Target, a bacterial limonene-1,2-epoxide hydrolase: MSNSDVITAFCEAWAERDLDKIMDFFTDDAVYHNIPVDPASVGKEEIRAVIESFTAAPQSIEFKVHHQAESSDGVVMNERTDVFRIGDGAIQLRVMGTFELTDGKISAWRDYFDMQQYMNQLPQQGQSS

Starting design, a 90-residue minibinder: MSEESKILLEEVKKEAKKILEDFKEKGKNPVRPIYRLFFKATFPKKAGDLENLKIYVDTIEELMEKIIKYDPSMERDLKNLKRYVEILKR

The site combined a loop (the target's Val37 to Ser41), a helical stretch (Glu46 to Phe54), a greasy patch around Pro58, Phe84, Ile86 and Ile91, and a late helix and tail (Met115 to Gln125). The binder lay against it mainly through helix 2, with help from helices 3 and 4. Every structure and outcome here was computed, not measured. Each variant was made from the best design so far, the template, and compared with it.

## Variant 1: A47G + E51Q + L88F

The A47G + E51Q + L88F variant was predicted to engage the target less strongly than the template did. The binder's Leu88 had rested on the target's Met119 and Leu122, while its Ala47 and Glu51 only grazed the surface. The variant could not be placed reliably, so a helix loosened by glycine or crowding by phenylalanine remained guesses.

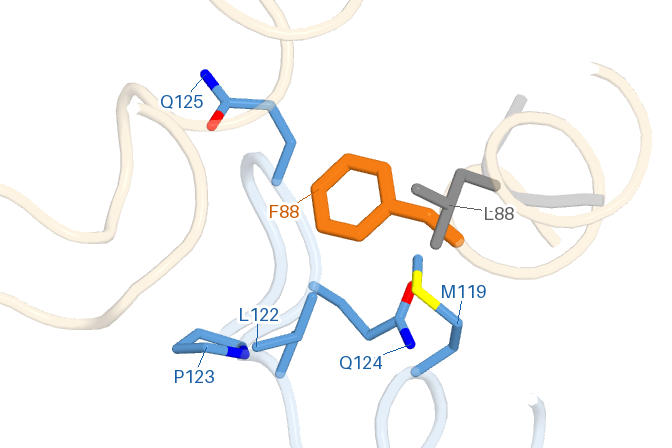
L88F near the target's Met119 and Leu122, with the old side chain gray, the new one orange and target residues blue. Dashes in these pictures mark polar contacts in a single prediction; the description keeps to bonds found in a majority of the models.

## Variant 2: L50E + I87M

Our model estimated that L50E + I87M boosted binding greatly. The binder's Leu50 had touched the target's Pro123, whereas Glu50 found no steady partner. Met87, like the isoleucine before it, lay against the target's Met119. The pose shifted, bringing the binder's Phe38 onto Met119 too, while its Arg32 lost hydrogen bonds to the target's loop. Flexible methionine may have allowed a better seating, though neither change was tested alone. This became the template.

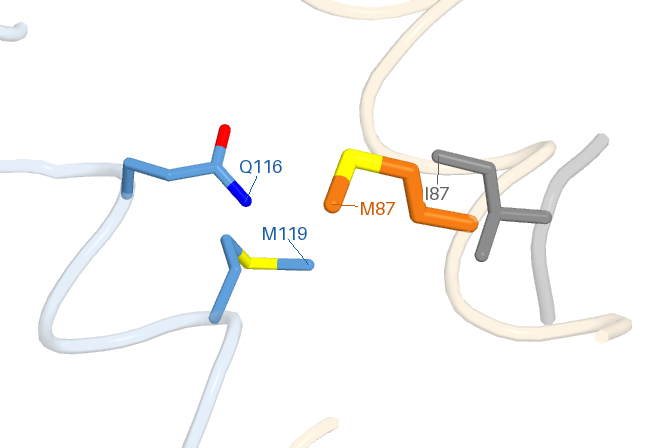
I87M beside the target's Gln116 and Met119, with the old binder laid onto the new pose.

## Variant 3: L9K + T42S + M87I

The predicted affinity conferred by L9K + T42S + M87I trailed that of the template. Binder position 9 stayed off the interface, Ser42 kept threonine's hydrogen bond to the target's Tyr118, and Ile87 still met the target's Met119. However, the binder's Lys45 and Arg90 lost hydrogen bonds to the target's tail. The result fitted a preference for methionine at 87 without proving it.

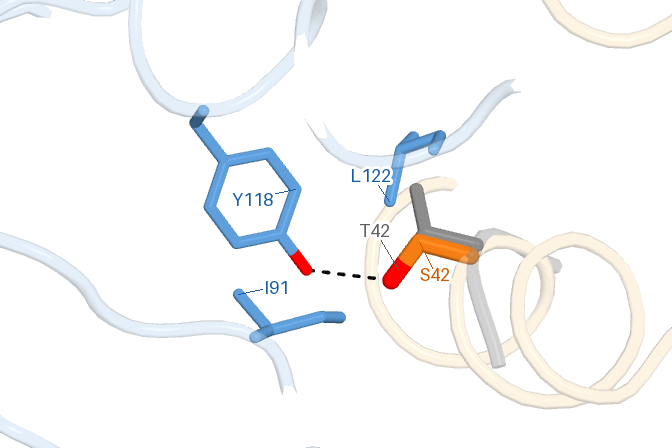
T42S with the target's Ile91, Tyr118 and Leu122.

## Variant 4: F43M + K46D

What F43M + K46D produced, in the model, was much weaker binding. The binder's Phe43 had spread across the target's Phe54, Ala57, Pro58, Ile86 and Ile91, but methionine reached only Ala57. The binder's Lys46 had lain along the target's Ile86 and Gly89 to Ile91, hydrogen-bonding to the backbone of Ala90 and Gln121. Short, negative aspartate touched just Pro123, and the pose moved. Both changes probably uncovered the greasy patch.

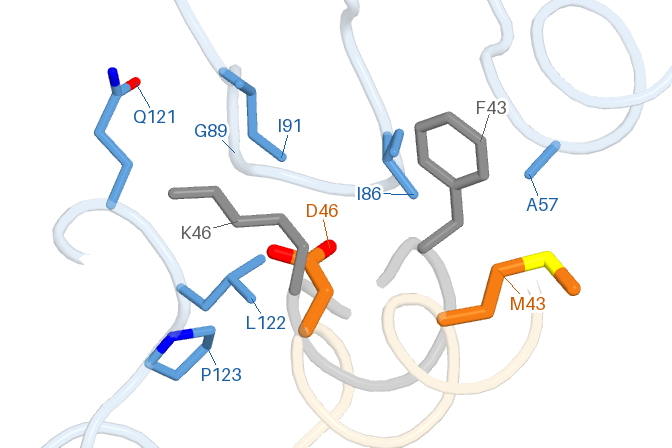
K46D and F43M near the target's Ala57, Ile86, Ile91 and Pro123.

## Variant 5: F38Y + K40S

The F38Y + K40S variant was expected to be a far worse binder than the template. The binder's Phe38 had covered the target's Met115 and Met119, while tyrosine kept only Met119, perhaps because its hydroxyl suited that oily surface poorly. Serine at binder position 40 lost lysine's salt bridge to the target's Glu52 and scarcely reached Ser53. Either change could have been responsible.

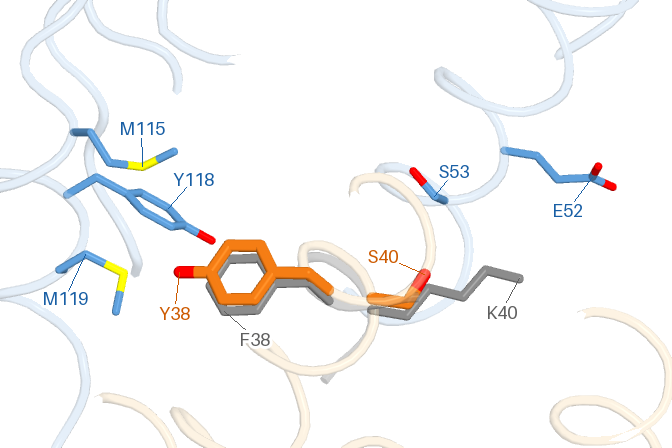
F38Y and K40S with the target's Glu52, Ser53, Met115 and Met119.

## Variant 6: Y35I + K45Y

The Y35I + K45Y variant was predicted to engage the target far less strongly than the template did. The binder's Ile35 still touched the target's Val37, as tyrosine had. Lys45 had run along the target's Leu122 and Pro123 and hydrogen-bonded to the Pro123 backbone, but Tyr45 merely leaned on the proline. Lysine's greasy stem and polar tip seemed better suited to this tail, although the smaller residue at 35 may also have hurt.

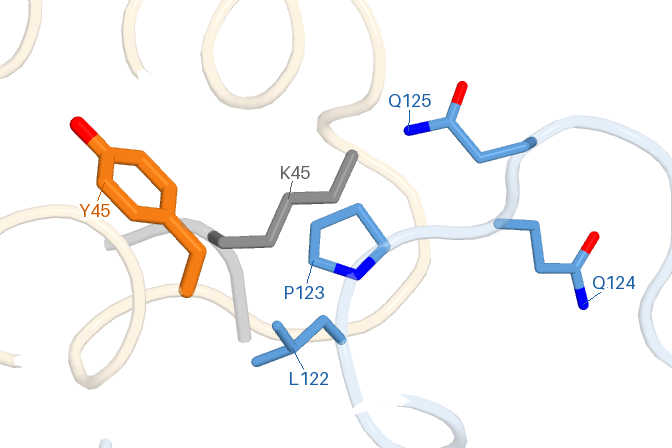
K45Y beside the target's Leu122 to Gln125.

## Variant 7: F43L + L88F

Our model estimated that F43L + L88F sharply diminished binding. Of the target residues that the binder's Phe43 had covered, leucine kept only Ile86. The binder's Phe88 settled on the target's Met119, which Leu88 had just brushed in this template, and the pose shifted. Being hydrophobic was apparently not enough at 43, where a broad ring spanned more of the patch.

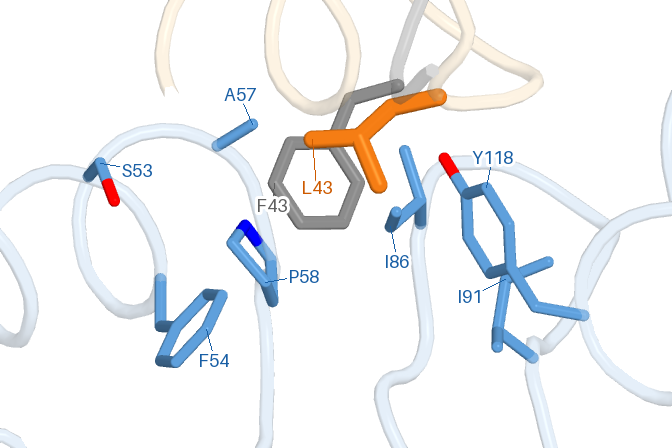
F43L among the target's Phe54, Ala57, Pro58, Ile86 and Ile91.

## Variant 8: F39V + F43I

The computed affinity conferred by F39V + F43I fell far short of the template's. The binder's Phe39 had bridged the target's Val37, Phe54, Met115 and Tyr118, one helical turn from Phe43. With both rings replaced, no convincing complex emerged. Valine and isoleucine are shorter and less comfortable in helices, so both reach and helix stability may have suffered.

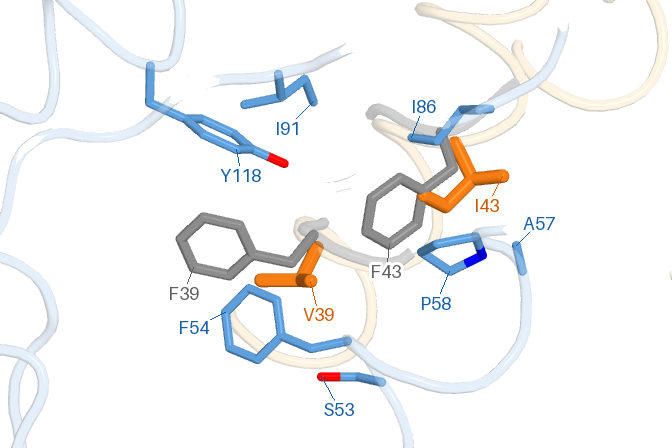
F43I and F39V near the target's Phe54, Pro58, Ile91 and Tyr118.

## Variant 9: F38L + Y84S + R90H

What F38L + Y84S + R90H produced was much weaker predicted binding. The binder's Phe38 and Tyr84 had both pressed on the target's Met115 and Met119, whereas Leu38 only skimmed Met115 and Ser84 only skimmed Met119. His90 also lost the backbone hydrogen bond that the binder's Arg90 had made with the target's Gln125. Methionine packs well against aromatic rings, so losing both was a plausible cause.

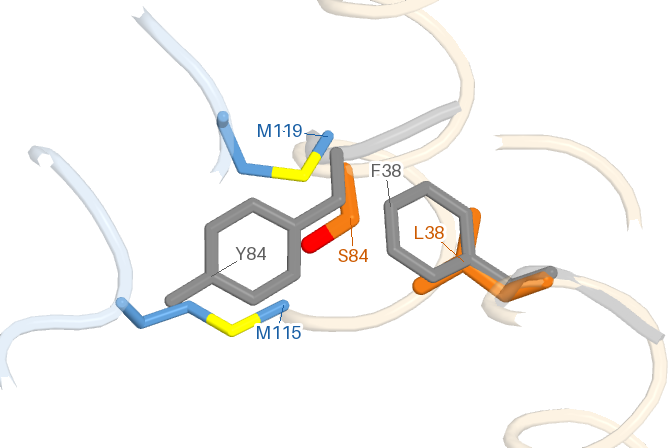
Y84S and F38L with the target's Met115 and Met119.

## Variant 10: F43W + Y84A

The F43W + Y84A variant was modelled as a far worse binder than the template. The binder's Trp43 kept phenylalanine's partners, added the target's Phe84 and hydrogen-bonded to the backbone of its Ser53. On the binder's helix 4, though, Ala84 hardly reached the target's Met119 and let go of Met115, as did the binder's Phe38. The damage more likely came from removing Tyr84, leaving tryptophan's own merit unknown.

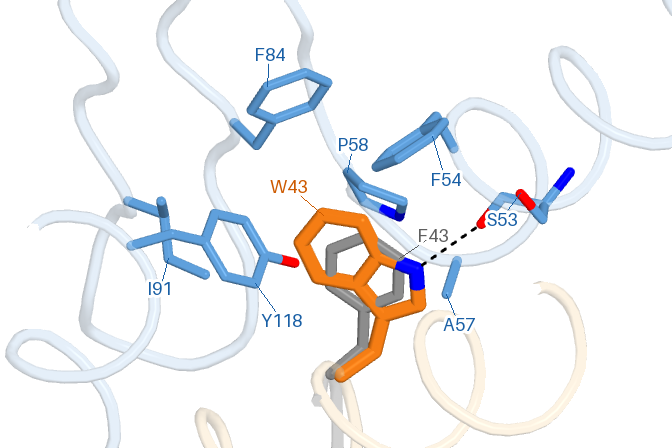
F43W among the target's Ser53, Phe54, Pro58, Phe84 and Ile91.

## Variant 11: K40Q + Y84V

The K40Q + Y84V variant was predicted to engage the target much less strongly than the template did. Glutamine lacked the charge that had paired the binder's Lys40 with the target's Glu52, and valine lacked the ring that had covered the target's Met115 and Met119. The model found no dependable placement, so the two effects could not be told apart.

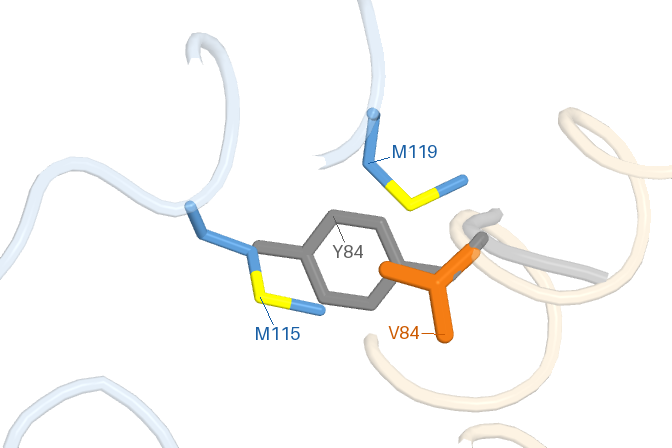
Y84V by the target's Met115 and Met119, with the variant laid onto the earlier design's pose.

## Variant 12: R32W + F38L

Our model estimated that R32W + F38L greatly diminished binding. The binder's Trp32 kept arginine's contacts with the target's Val37, Pro39 and Val50 and added a hydrogen bond to Ser41. Its Leu38 again lost the target's Met119 and barely met Met115. That repeated gap made F38L the likelier cause, and new contacts from the binder's Arg83 and Met87 to the target's Gln116 did not compensate.

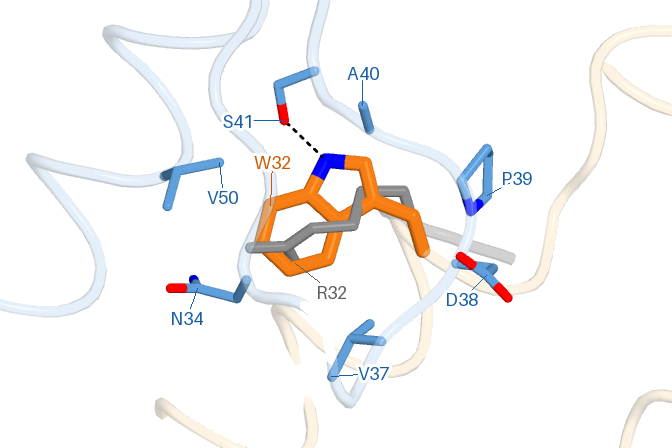
R32W beside the target's Val37, Pro39, Ser41 and Val50.

## Variant 13: F39A + K45I + G48Y

The predicted affinity conferred by F39A + K45I + G48Y lagged far behind the template's, and the complex could not be modelled with confidence. Alanine removed the binder's ring between the target's Val37, Phe54, Met115 and Tyr118. Isoleucine could not repeat lysine's side-chain chemistry at the target's Pro123, and tyrosine replaced a binder loop glycine that may have helped the chain turn. Any of these could have mattered.

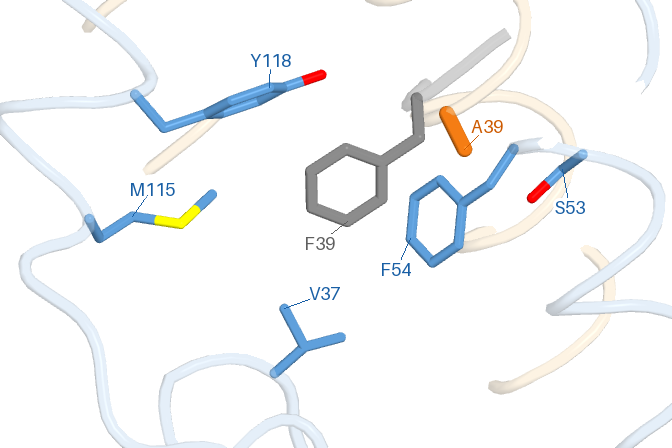
F39A with the target's Val37, Phe54, Met115 and Tyr118.

## Variant 14: F43I + Y84I

What F43I + Y84I produced, by prediction, was much weaker binding. The binder gave up one ring facing the target's Phe54 and Pro58 and another facing its Met115 and Met119. No trustworthy pose remained, again suggesting that compact, branched side chains were poor substitutes for these aromatics.

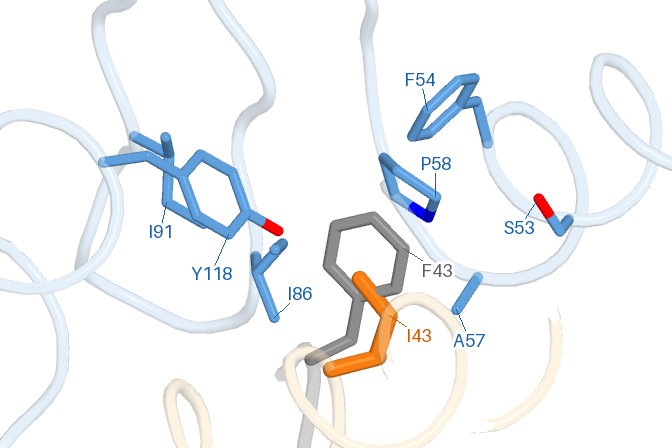
F43I near the target's Phe54, Ala57, Pro58, Ile86 and Ile91.

## Variant 15: R32A + R90Y

The R32A + R90Y variant was expected to be about as good a binder as the template, which stayed in place. The binder's Ala32 held the target's Pro39 but lost Val37 and Val50, suggesting that arginine's long side chain contributed little. Its Tyr90 kept the hydrogen bond to the target's Gln125, which ran between backbones and so needed no particular side chain.

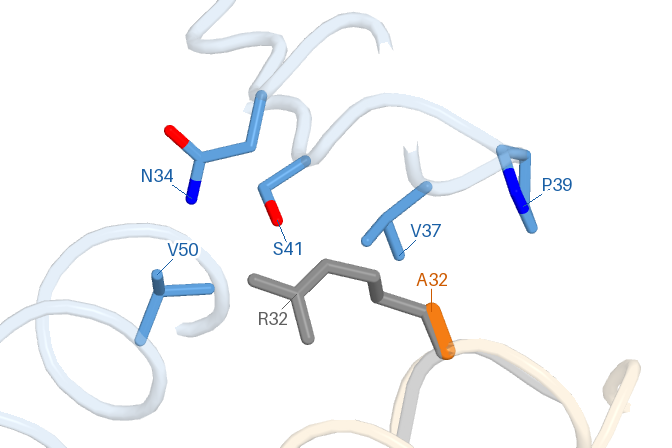
R32A beside the target's Val37, Pro39 and Val50.

## Variant 16: M1L + R36V + K46L

The M1L + R36V + K46L variant was predicted to engage the target more strongly than the template did. Binder position 1 had no steady contact, and Val36 sat on the target's Ala49 and Val50 just as arginine had. Leu46 gave up lysine's hydrogen bonds but kept its packing on the target's Ile86 and Gly89 to Ile91, and added Leu122. Trading charges for compact hydrophobes probably suited both nonpolar surfaces, though the credit could not be divided. Meanwhile, the binder's Arg32 regained a salt bridge to the target's Glu46, and its Lys40 lost the one to Glu52. This became the template.

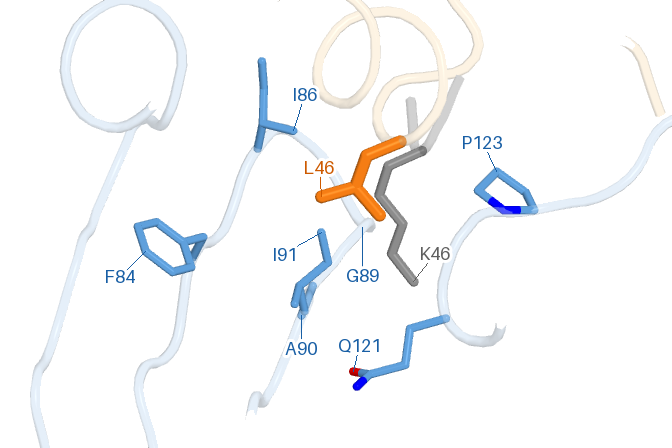
K46L among the target's Ile86, Gly89, Ala90 and Ile91.

## Variant 17: V36K + L46F + Y56F

Our model estimated that V36K + L46F + Y56F diminished binding by a wide margin. The binder's Lys36 lost valine's hold on the target's Ala49 and Val50, and Phe46 kept none of leucine's contacts. Binder position 56 was off the interface either way. The rigid ring may not have fitted where flexible leucine and lysine had. Charge alone hardly explained the loss at 36, since arginine had packed there earlier.

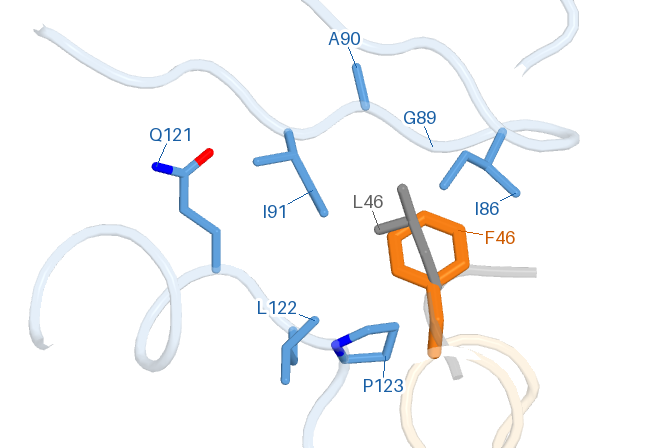
L46F near the target's Ile86, Ile91 and Leu122.

## Variant 18: E10K + R90N

The computed affinity conferred by E10K + R90N roughly equalled that of the template, which was kept. The charge reversal on the binder's helix 1 lay away from the target, and its Asn90 preserved the backbone hydrogen bond to the target's Gln125.

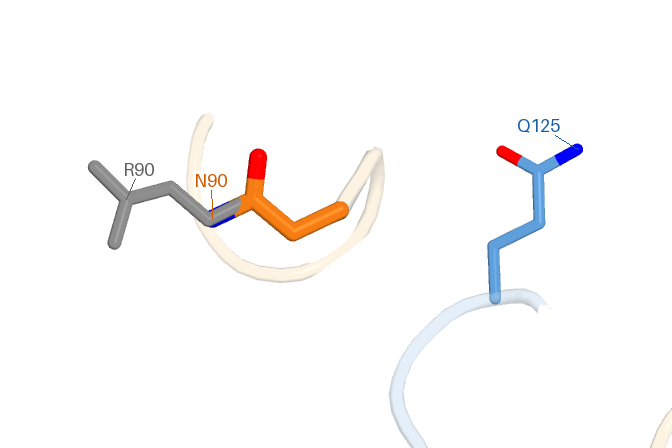
R90N with the target's Gln125.

## What the target wanted

The best design was variant 16, carrying L50E + I87M and M1L + R36V + K46L. It had a confidently modelled interface and was predicted to bind far better than the start.

Final sequence: LSEESKILLEEVKKEAKKILEDFKEKGKNPVRPIYVLFFKATFPKLAGDEENLKIYVDTIEELMEKIIKYDPSMERDLKNLKRYVEMLKR

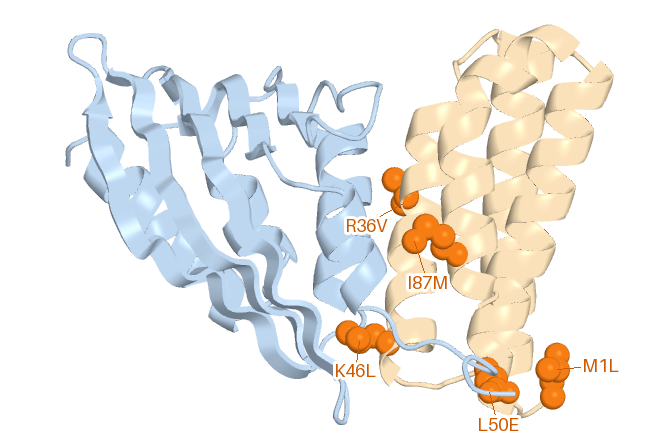
The final complex, with the target pale blue, the binder pale orange and side chains that differ from the start as orange spheres.

The predictions favored an aromatic core on the binder: Phe39 between the target's Val37, Phe54, Met115 and Tyr118, Phe43 on the patch around Phe54 and Pro58, and Phe38 and Tyr84 over Met115 and Met119. Around it they favored moderate hydrophobes, with Val36 on the target's Ala49 and Val50, Leu46 on its Ile86 and Ile91, and Met87 on its Met119. Hydrogen bonds from the binder's Thr42 and Lys45 to the target's Tyr118 and Pro123 backbone completed the fit, along with one from Glu50 to the target's Gln125.

Binder positions 10, 32 and 90 appeared more forgiving. The predictions argued against shrinking the core rings, putting aspartate or phenylalanine at 46, or replacing Lys45, although each of those changes was only ever tested alongside others.